Side-chain substitutions in a nanobody against an archaeal PRC-barrel protein

The target is a PRC-barrel domain-containing protein from Archaea.

Target sequence: MSTTTKGERVLSDKIINKTVVSQTGKTFGQTEDLIFESTSGEIIYLILKNPTPYAQTYDLEKTTDGRLKIPYNSVLAVGDFIVVAEEDIV

Starting nanobody, numbered sequentially like the target: QVQLQESGGGLVQAGGSLRLSCTTSGFTFSDLVFSWFRQAPGEEREFVGRINTANGLIRYADSVKGRFTISRDNAKNTFYLQMNSLKTEDTAVYYCAALVFEDARTYWGQGTQVTVSS

The two are predicted to dock like this:
Amino acid sequence: MSTTTKGERVLSDKIINKTVVSQTGKTFGQTEDLIFESTSGEIIYLILKNPTPYAQTYDLEKTTDGRLKIPYNSVLAVGDFIVVAEEDIV
Amino acid sequence: QVQLQESGGGLVQAGGSLRLSCTTSGFTFSDLVFSWFRQAPGEEREFVGRINTANGLIRYADSVKGRFTISRDNAKNTFYLQMNSLKTEDTAVYYCAALVFEDARTYWGQGTQVTVSS
């Protein structure tokens, strides 16, 4: 019988697989992964999956394998959705 | 039903001041992102400033920083945009918008015209 990964589910539910929306209500896609700053442990980017056409109108930086990154300093709220400020992700 | 209504727009000479109001109704939650945007004819909508009511942080666009101030009056359910040292480039329709964290839905006002004459 496998053990419950309760702590891991809570972390994933907080940040991973969350729909990313702007403060104007536009959807960017969903979070797939995070990038941390190695010395501080602070989140510096969200990695986006399923980018919408709206997300692709931005000149977002990409990972080496081509996935779009959203700077974490643009995040306004984390809940059932991740809310980002459009003016901070240019 | 959630509603936003802008007021306080009008004609003002360059160098003058104007205060916009956005009265909110139908909100049952204190946590939201309130933003001011503007749009001049033939241009895309431009961010002016925002307040995140959950943490109190305020951000302004570089083009208005130092001239515009966002404030709120919780007793009146009203957000303000104080606009000082107005320039002709500030001429636009100004919109308020509120993103409510609980439903991730953004509600918009109808807009108020600000015209800055030289």
């Amino acid at each position: 019988m496998s053990t419950t990964t309760k702590g891991e589910r809570v972390l994933s539910d907080k940040i991973i697989n969350k729909t990313v929306v702007s403060q104007t209500g536009k959807t960017f896609g969903q979070t797939e992964d995070l990038i941390f700053e190695s010395t501080s442990g602070e989140i510096i980017y969200l990695i986006l999956k399923n980018p919408t056409p709206y997300a692709q109108t931005y000149d977002l930086e990409k990972t080496t394998d081509g996935r779009l990154k959203i700077p974490y300093n643009s995040v306004l709220a984390v809940g059932d959705f991740i809310v980002v400020a459009e003016e901070d992700i240019v | 039903q959630v509603q936003l209504q802008e007021s306080g727009g009008g004609l003002v000479q360059a160098g003058g001041s104007l205060r916009l109001s956005c009265t909110t109704s139908g909100f049952t939650f204190s946590d939201l992102v309130f933003s001011w945007f503007r749009q001049a004819p033939g241009e895309e909508r431009e961010f002016v400033g925002r307040i995140n009511t959950a943490n109190g942080l305020i951000r302004y666009a570089d083009s208005v920083k130092g001239r515009f101030t966002i404030s709120r009056d919780n007793a009146k359910n009203t957000f303000y945009l104080q606009m000082n040292s107005l320039k002709t480039e500030d001429t636009a329709v100004y919109y308020c918008a509120a993103l409510v964290f609980e439903d991730a839905r953004t509600y918009w006002g109808q807009g108020t015209q600000v015209t800055v004459s030289s």

Every structure and every change in binding described here is a computed prediction, and none has been measured.

Trial 1. What does R59Y, arginine to tyrosine in the nanobody's CDR2 loop, do?

Result: The predicted effect is negative. In the starting design, our first baseline, Arg59 forms a salt bridge with the target's Asp88. With tyrosine, the nanobody cannot be placed on the target with confidence. Tyrosine can donate a hydrogen bond but carries no positive charge, so the lost charge pairing is a likely cause.

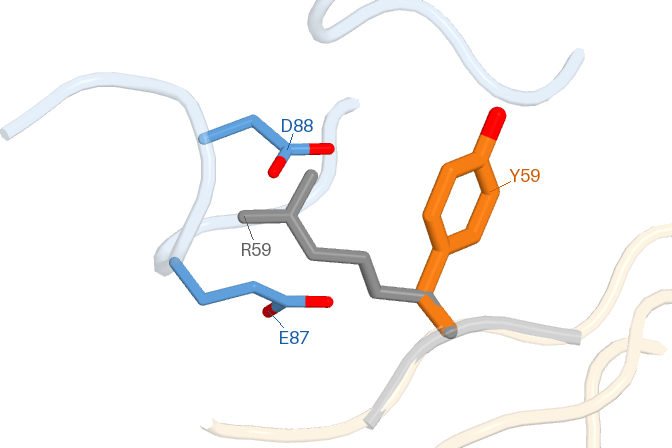
R59Y laid onto the earlier design's pose, with the old side chain in gray, the new one in orange and target residues Glu87 and Asp88 in blue. Here and below, any dashes link polar atoms that lie close in one sampled model; the text follows the consensus of the predictions, so the two can differ.

Trial 2. What about lysine at the same position, R59K?

Result: This substitution is predicted to improve binding and enters the baseline. Lys59 keeps the positive charge and forms a salt bridge with the target's Asp88, just as arginine does. Since the contact is the same, it does not explain why lysine comes out ahead.

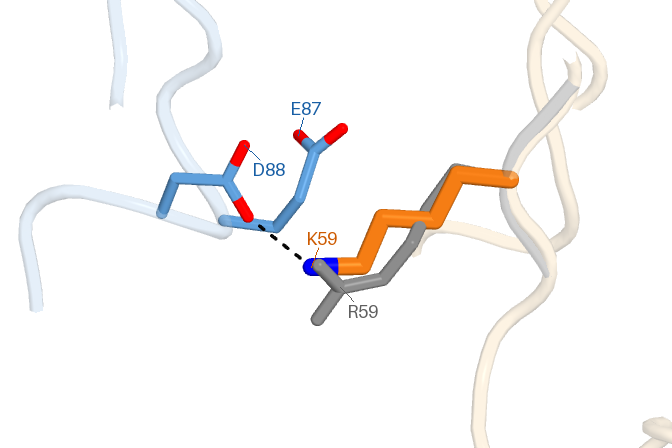
R59K beside target residues Glu87 and Asp88, with the old binder laid onto the new pose.

Trial 3. How does L99E, leucine to glutamate in CDR3, fare?

Result: It is predicted to impair binding severely. The nanobody's Leu99 rests against Gln23 and Val83 of the target, while the glutamate variant has no reliable modelled position. A carboxylate is costly to strip of water, and a valine neighbor offers nothing in return, which may account for the loss.

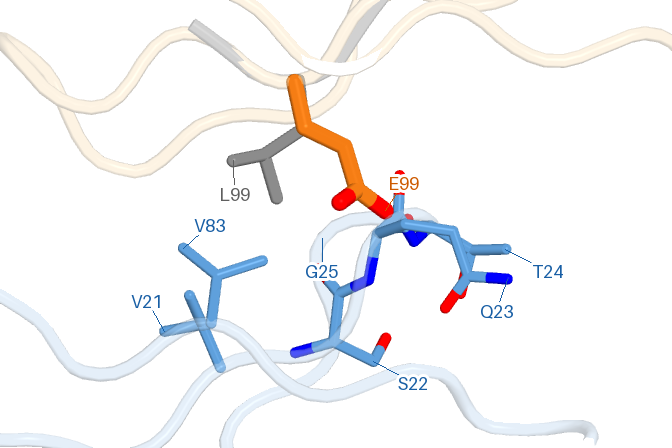
L99E laid onto the earlier pose, with target residues Val21 to Gly25 and Val83.

Trial 4. What happens with S35L, serine to leucine in CDR1?

Result: The predicted effect is strongly negative. Ser35 only grazes the target's Gln23, yet with leucine the model no longer settles on a convincing complex. The probable trouble is room, since a residue that makes little contact can still occupy a space too tight for anything much larger.

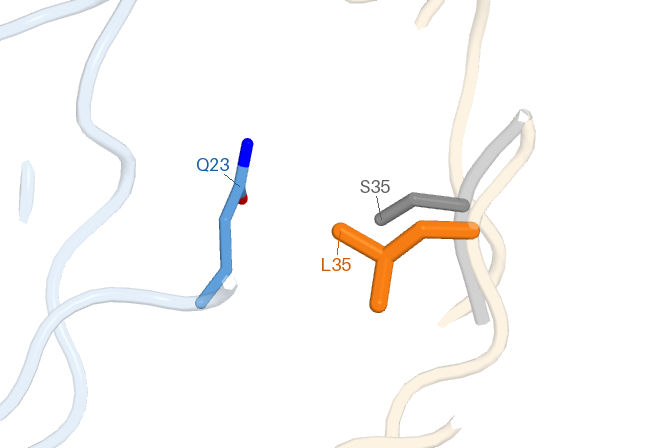
S35L next to the target's Gln23.

Trial 5. Back in CDR3, what follows from L99S, leucine to serine?

Result: Binding is predicted to be greatly impaired, and Leu99 stays. Its packing against the target's Gln23 and Val83 gives way to an uncertain placement of the whole nanobody. Serine is uncharged, so taken with glutamate it suggests that the shared problem is the loss of a sizeable nonpolar side chain.

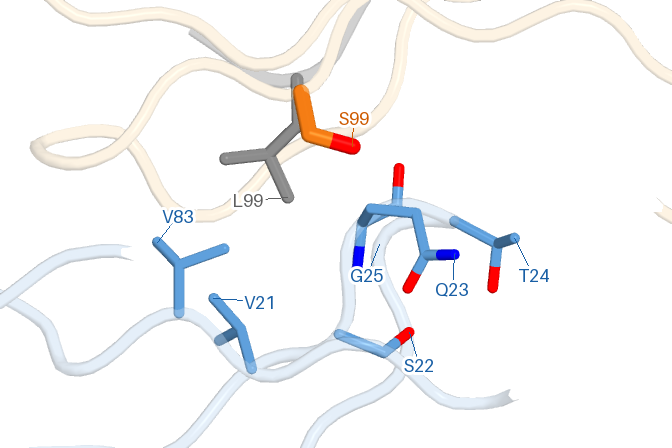
L99S superimposed on the earlier pose, among target residues Val21 to Gly25 and Val83.

Trial 6. What comes of A54L, alanine to leucine in CDR2?

Result: The predicted effect is neutral, and the baseline keeps alanine. Ala54 has no consistent contact with the target, and leucine reaches just far enough to brush the target's Ala77. The position seems to lie at the rim of the interface, where extra bulk is tolerated but buries little surface.

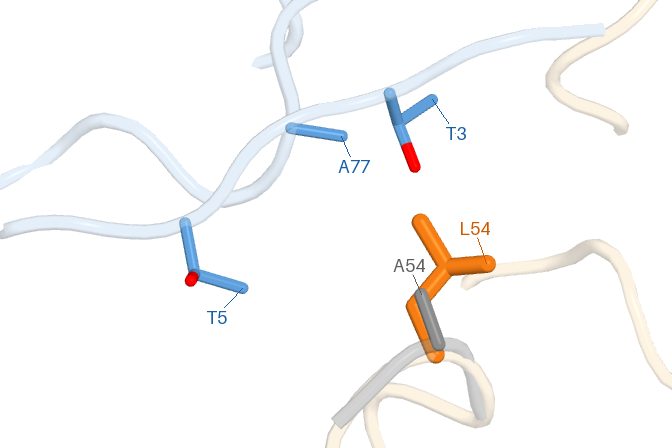
A54L with target residues Thr3, Thr5 and Ala77.

Trial 7. How does the design respond to S35T, serine to threonine in CDR1?

Result: The predicted effect is positive, making R59K+S35T the baseline. Threonine keeps serine's hydroxyl and adds one methyl group, a much smaller step than leucine. Both serine and threonine make only glancing contact with the target's Gln23, so the contacts leave the gain unexplained.

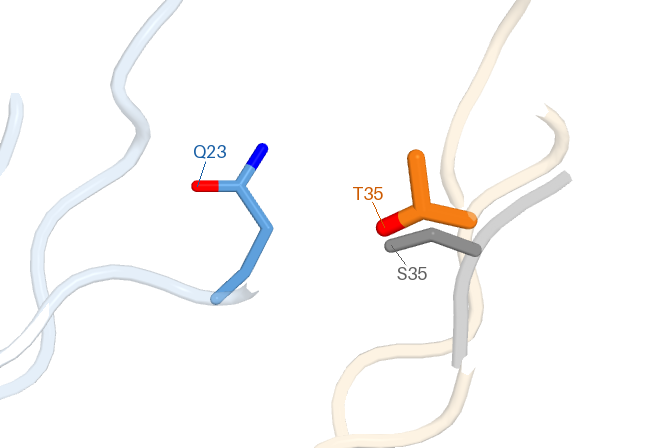
S35T beside the target's Gln23.

Trial 8. On this baseline, what does K59Y, lysine to tyrosine in CDR2, do?

Result: It is predicted to impair binding sharply. The substitution removes the salt bridge between Lys59 and the target's Asp88, and no dependable arrangement of the complex emerges. Tyrosine now trails both arginine and lysine, which points to their common positive charge as the useful feature.

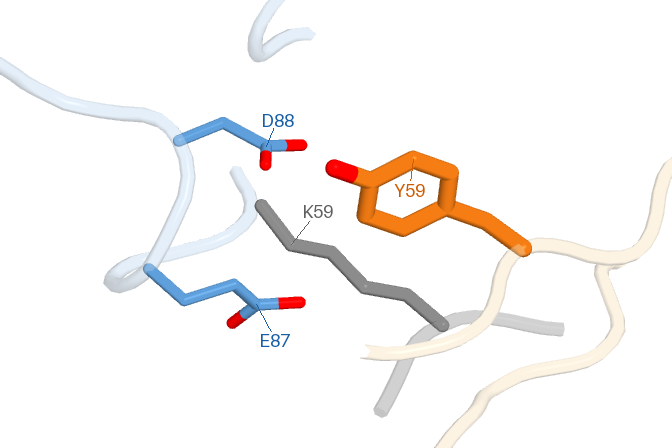
K59Y with the target's Glu87 and Asp88.

Trial 9. What happens when CDR2 and CDR3 each receive a serine, in N52S+T106S?

Result: The pair has a strongly negative predicted effect. In the baseline, Asn52 hydrogen bonds to the backbone of the target's Leu76. The nanobody's Thr106 hydrogen bonds to the target backbone at Gln23 and Gly25 while lying against Gln23 and Thr24. The variant cannot be positioned reliably. Serine is shorter than asparagine and lacks threonine's methyl, so either site could suffer, and this trial cannot separate them.

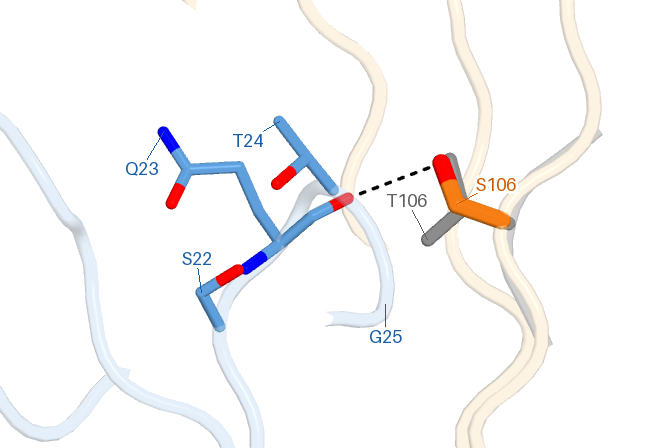
The T106S substitution, with target residues Ser22, Gln23, Thr24 and Gly25.

Trial 10. What is the effect of N52Y, asparagine to tyrosine in CDR2?

Result: Predicted binding is heavily impaired. Asn52 uses its compact amide to bond with the backbone of the target's Leu76, whereas tyrosine leaves the binding mode unresolved. A backbone partner has little freedom to move, so a long aromatic side chain probably cannot reproduce the required distance and angle.

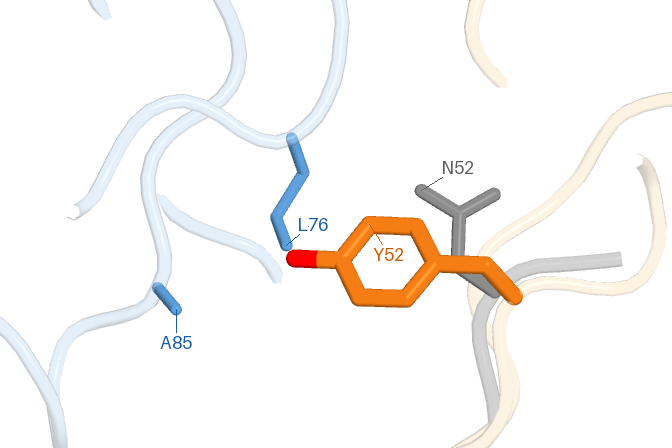
N52Y laid onto the earlier pose, near the target's Leu76 and Ala85.

Trial 11. How does R50F, arginine to phenylalanine in CDR2, turn out?

Result: The predicted effect is large and negative. Arg50 does two jobs, leaning on the target's Leu76 and forming salt bridges with its Glu87 and Asp88. The variant yields no trustworthy complex. Phenylalanine could in principle supply nonpolar packing, but it cannot pair with the two carboxylates, and that is the likelier deficit.

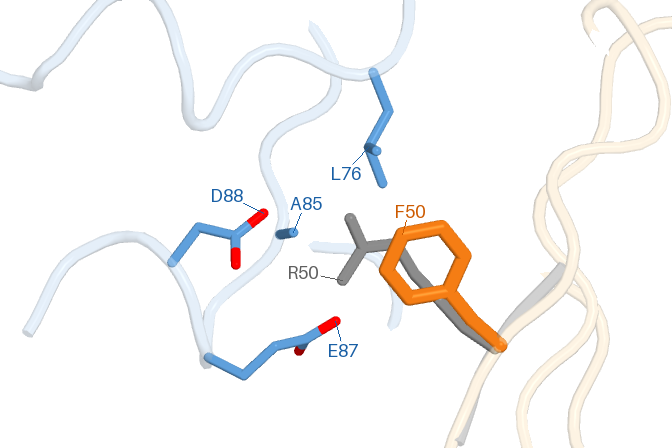
R50F overlaid on the earlier pose, with target residues Leu76, Ala85, Glu87 and Asp88.

Trial 12. What does T106R, threonine to arginine in CDR3, bring?

Result: This substitution is predicted to impair binding greatly. Thr106 fits closely along the target loop from Gln23 to Gly25, combining packing with backbone hydrogen bonds. With arginine, where the nanobody sits becomes uncertain. The long, charged side chain may be too big for this spot, and those three target residues offer it no acidic partner.

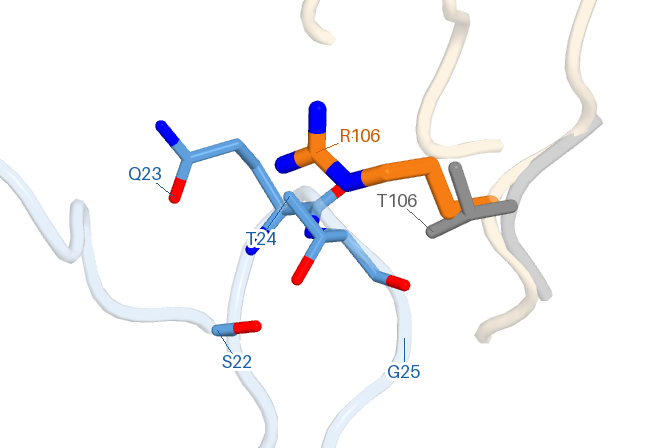
T106R laid onto the earlier pose, beside target residues Ser22 to Gly25.

Trial 13. What about L99F+T106A, which puts phenylalanine and alanine into CDR3?

Result: Predicted binding is essentially unchanged, and the pair is not carried forward. Phe99 keeps leucine's contacts with the target's Gln23 and Val83 and extends to Val21 and Gly25. Ala106 still meets the target's Thr24 but loses the packing with Gln23 and, having no hydroxyl, the backbone hydrogen bonds. Elsewhere, the nanobody's Val33 gains contact with the target's Gln23. Added packing may offset the lost bonds, though neither substitution is tested alone.

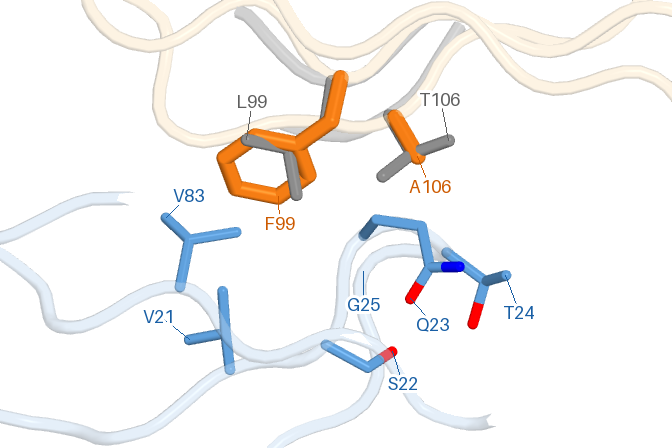
L99F+T106A with target residues Val21 to Gly25 and Val83.

Trial 14. What happens with T35S+D103S, which returns serine to CDR1 and replaces an aspartate in CDR3?

Result: Together they are predicted to improve binding, and the baseline becomes R59K+D103S. Before and after, position 35 only skims the target's Gln23, and position 103 its Phe81. The contact changes lie elsewhere. The nanobody's Val33 now presses against the target's Gln23, and Phe101 spreads onto the target's Leu76 and Val83, while Thr106 gives up its hydrogen bond and packing with Gln23.

CDR3 may be settling differently on the nonpolar surface. This design differs from that of trial 2 only by D103S and ranks above it, which indirectly suggests that Ser103 is the helpful change.

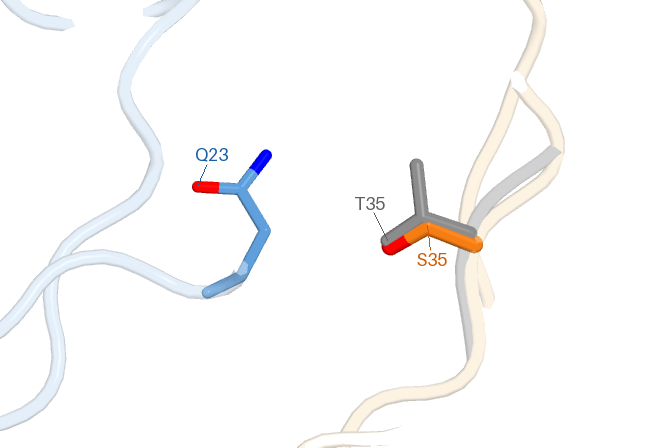
The T35S substitution next to the target's Gln23.

Trial 15. How does K59F, lysine to phenylalanine in CDR2, compare?

Result: Its predicted effect is strongly negative. The salt bridge to the target's Asp88 is replaced by faint contact between the ring and the target's Glu87 and Asp88. Across the interface, Thr106 regains its hydrogen bond to the target's Gln23 backbone, but Phe101 loses the target's Leu76. As with tyrosine, a neutral ring appears a poor match for an acidic patch.

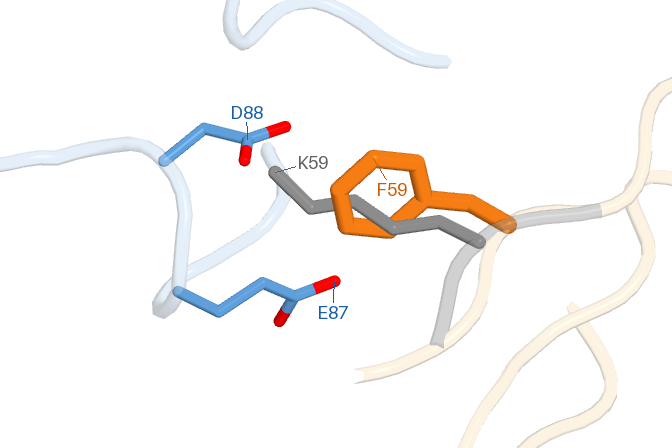
K59F beside target residues Glu87 and Asp88.

Trial 16. What do two isoleucines in CDR3, F101I+A104I, do?

Result: They are predicted to impair binding severely. In the baseline, Phe101 covers the target's Leu76, Ala77 and Val83, and Ala104 tucks against its Val21 and Phe81. No well-defined complex is obtained for the variant. Both positions remain hydrophobic, so shape is the likely issue, whether through the missing flat ring, the extra bulk at 104, or both.

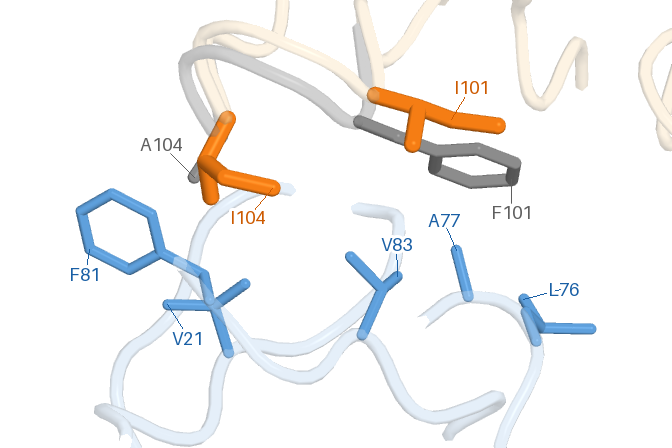
F101I+A104I with target residues Val21, Leu76, Ala77, Phe81 and Val83.

Trial 17. What is the outcome of K59L, lysine to leucine in CDR2?

Result: A large negative effect is predicted. Leucine cannot form lysine's salt bridge with the target's Asp88, and the nanobody's placement becomes doubtful. An aliphatic side chain thus falls short along with the aromatic ones, strengthening the inference that this position needs a positive charge.

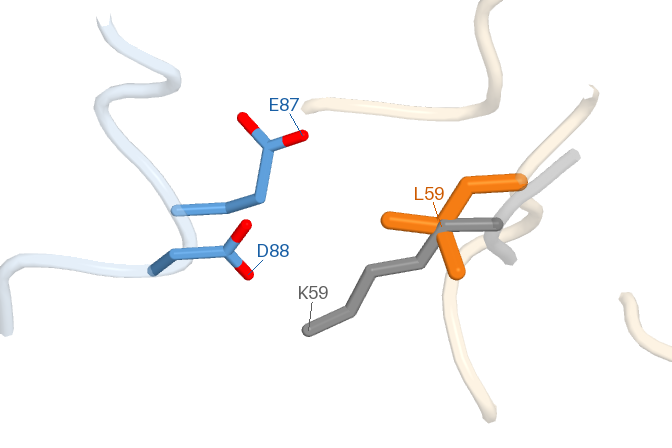
K59L near the target's Glu87 and Asp88.

Trial 18. What does F101L, phenylalanine to leucine in CDR3, change?

Result: It is predicted to impair binding. Leu101 retains contact with the target's Ala77 but no longer reaches Leu76 or Val83. The nanobody's Thr106 picks up some packing against the target's Gly25, apparently too little to compensate. The broad phenyl ring seems to span this nonpolar patch in a way the smaller leucine cannot.

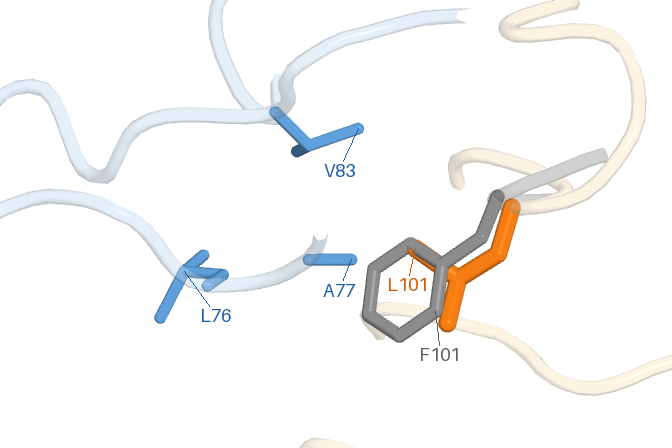
F101L with target residues Leu76, Ala77 and Val83.

Trial 19. How does S103R, serine to arginine in CDR3, fare?

Result: The predicted effect is strongly negative, so Ser103 stays. Like serine, arginine makes only marginal contact with the target's Phe81, which does not explain the drop. Elsewhere, Phe101 loses the target's Leu76 and Thr106 recovers its bond to the target's Gln23 backbone, partly undoing the shifts of trial 14. Position 103 may act through the shape of the loop, with small, neutral serine suiting it better than aspartate or arginine.

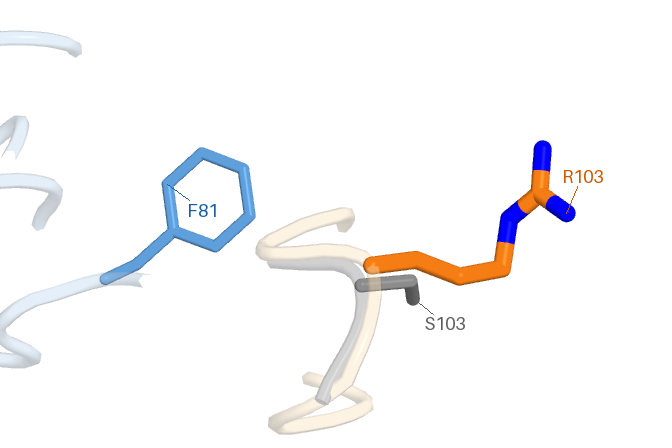
S103R beside the target's Phe81.

The best design overall is the one from trial 14, which carries R59K+D103S relative to the start. Its predicted binding is far better than that of the starting nanobody, and its interface is modelled with moderate confidence.

Final nanobody sequence: QVQLQESGGGLVQAGGSLRLSCTTSGFTFSDLVFSWFRQAPGEEREFVGRINTANGLIKYADSVKGRFTISRDNAKNTFYLQMNSLKTEDTAVYYCAALVFESARTYWGQGTQVTVSS

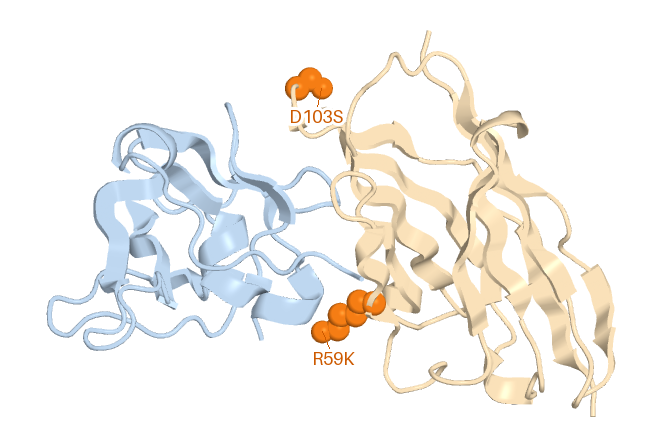
The whole final complex, with the target in pale blue, the binder in pale orange and the side chains that differ from the start as orange spheres.

What, then, does this target want from a binder? At its acidic helical residues, Glu87 and Asp88, the predictions favor positive charge from CDR2: arginine at 50 and lysine, ahead of arginine, at 59. Over its nonpolar surface of Val21, Leu76, Ala77, Phe81 and Val83, they favor hydrophobic CDR3 side chains, with a sizeable one such as leucine at 99 and phenylalanine at 101. The nanobody's Ala104 completes that packing, although it is never varied alone.

The exposed target backbone is met by short polar side chains, with Asn52 bonding to the target's Leu76 and Thr106 to its Gly25, though alanine at 106 is tolerated alongside Phe99. The nanobody's Val33 and its framework residues Phe37, Phe47 and Trp108 add further packing, but no trial tests them.

The predictions argue against uncharged, bulky replacements at binder positions 50 and 59, polar or acidic residues at 99, a smaller aliphatic side chain at 101, and large side chains at 52 or 106. They also favor keeping positions 35 and 103 small and uncharged, even though both make very little contact with the target.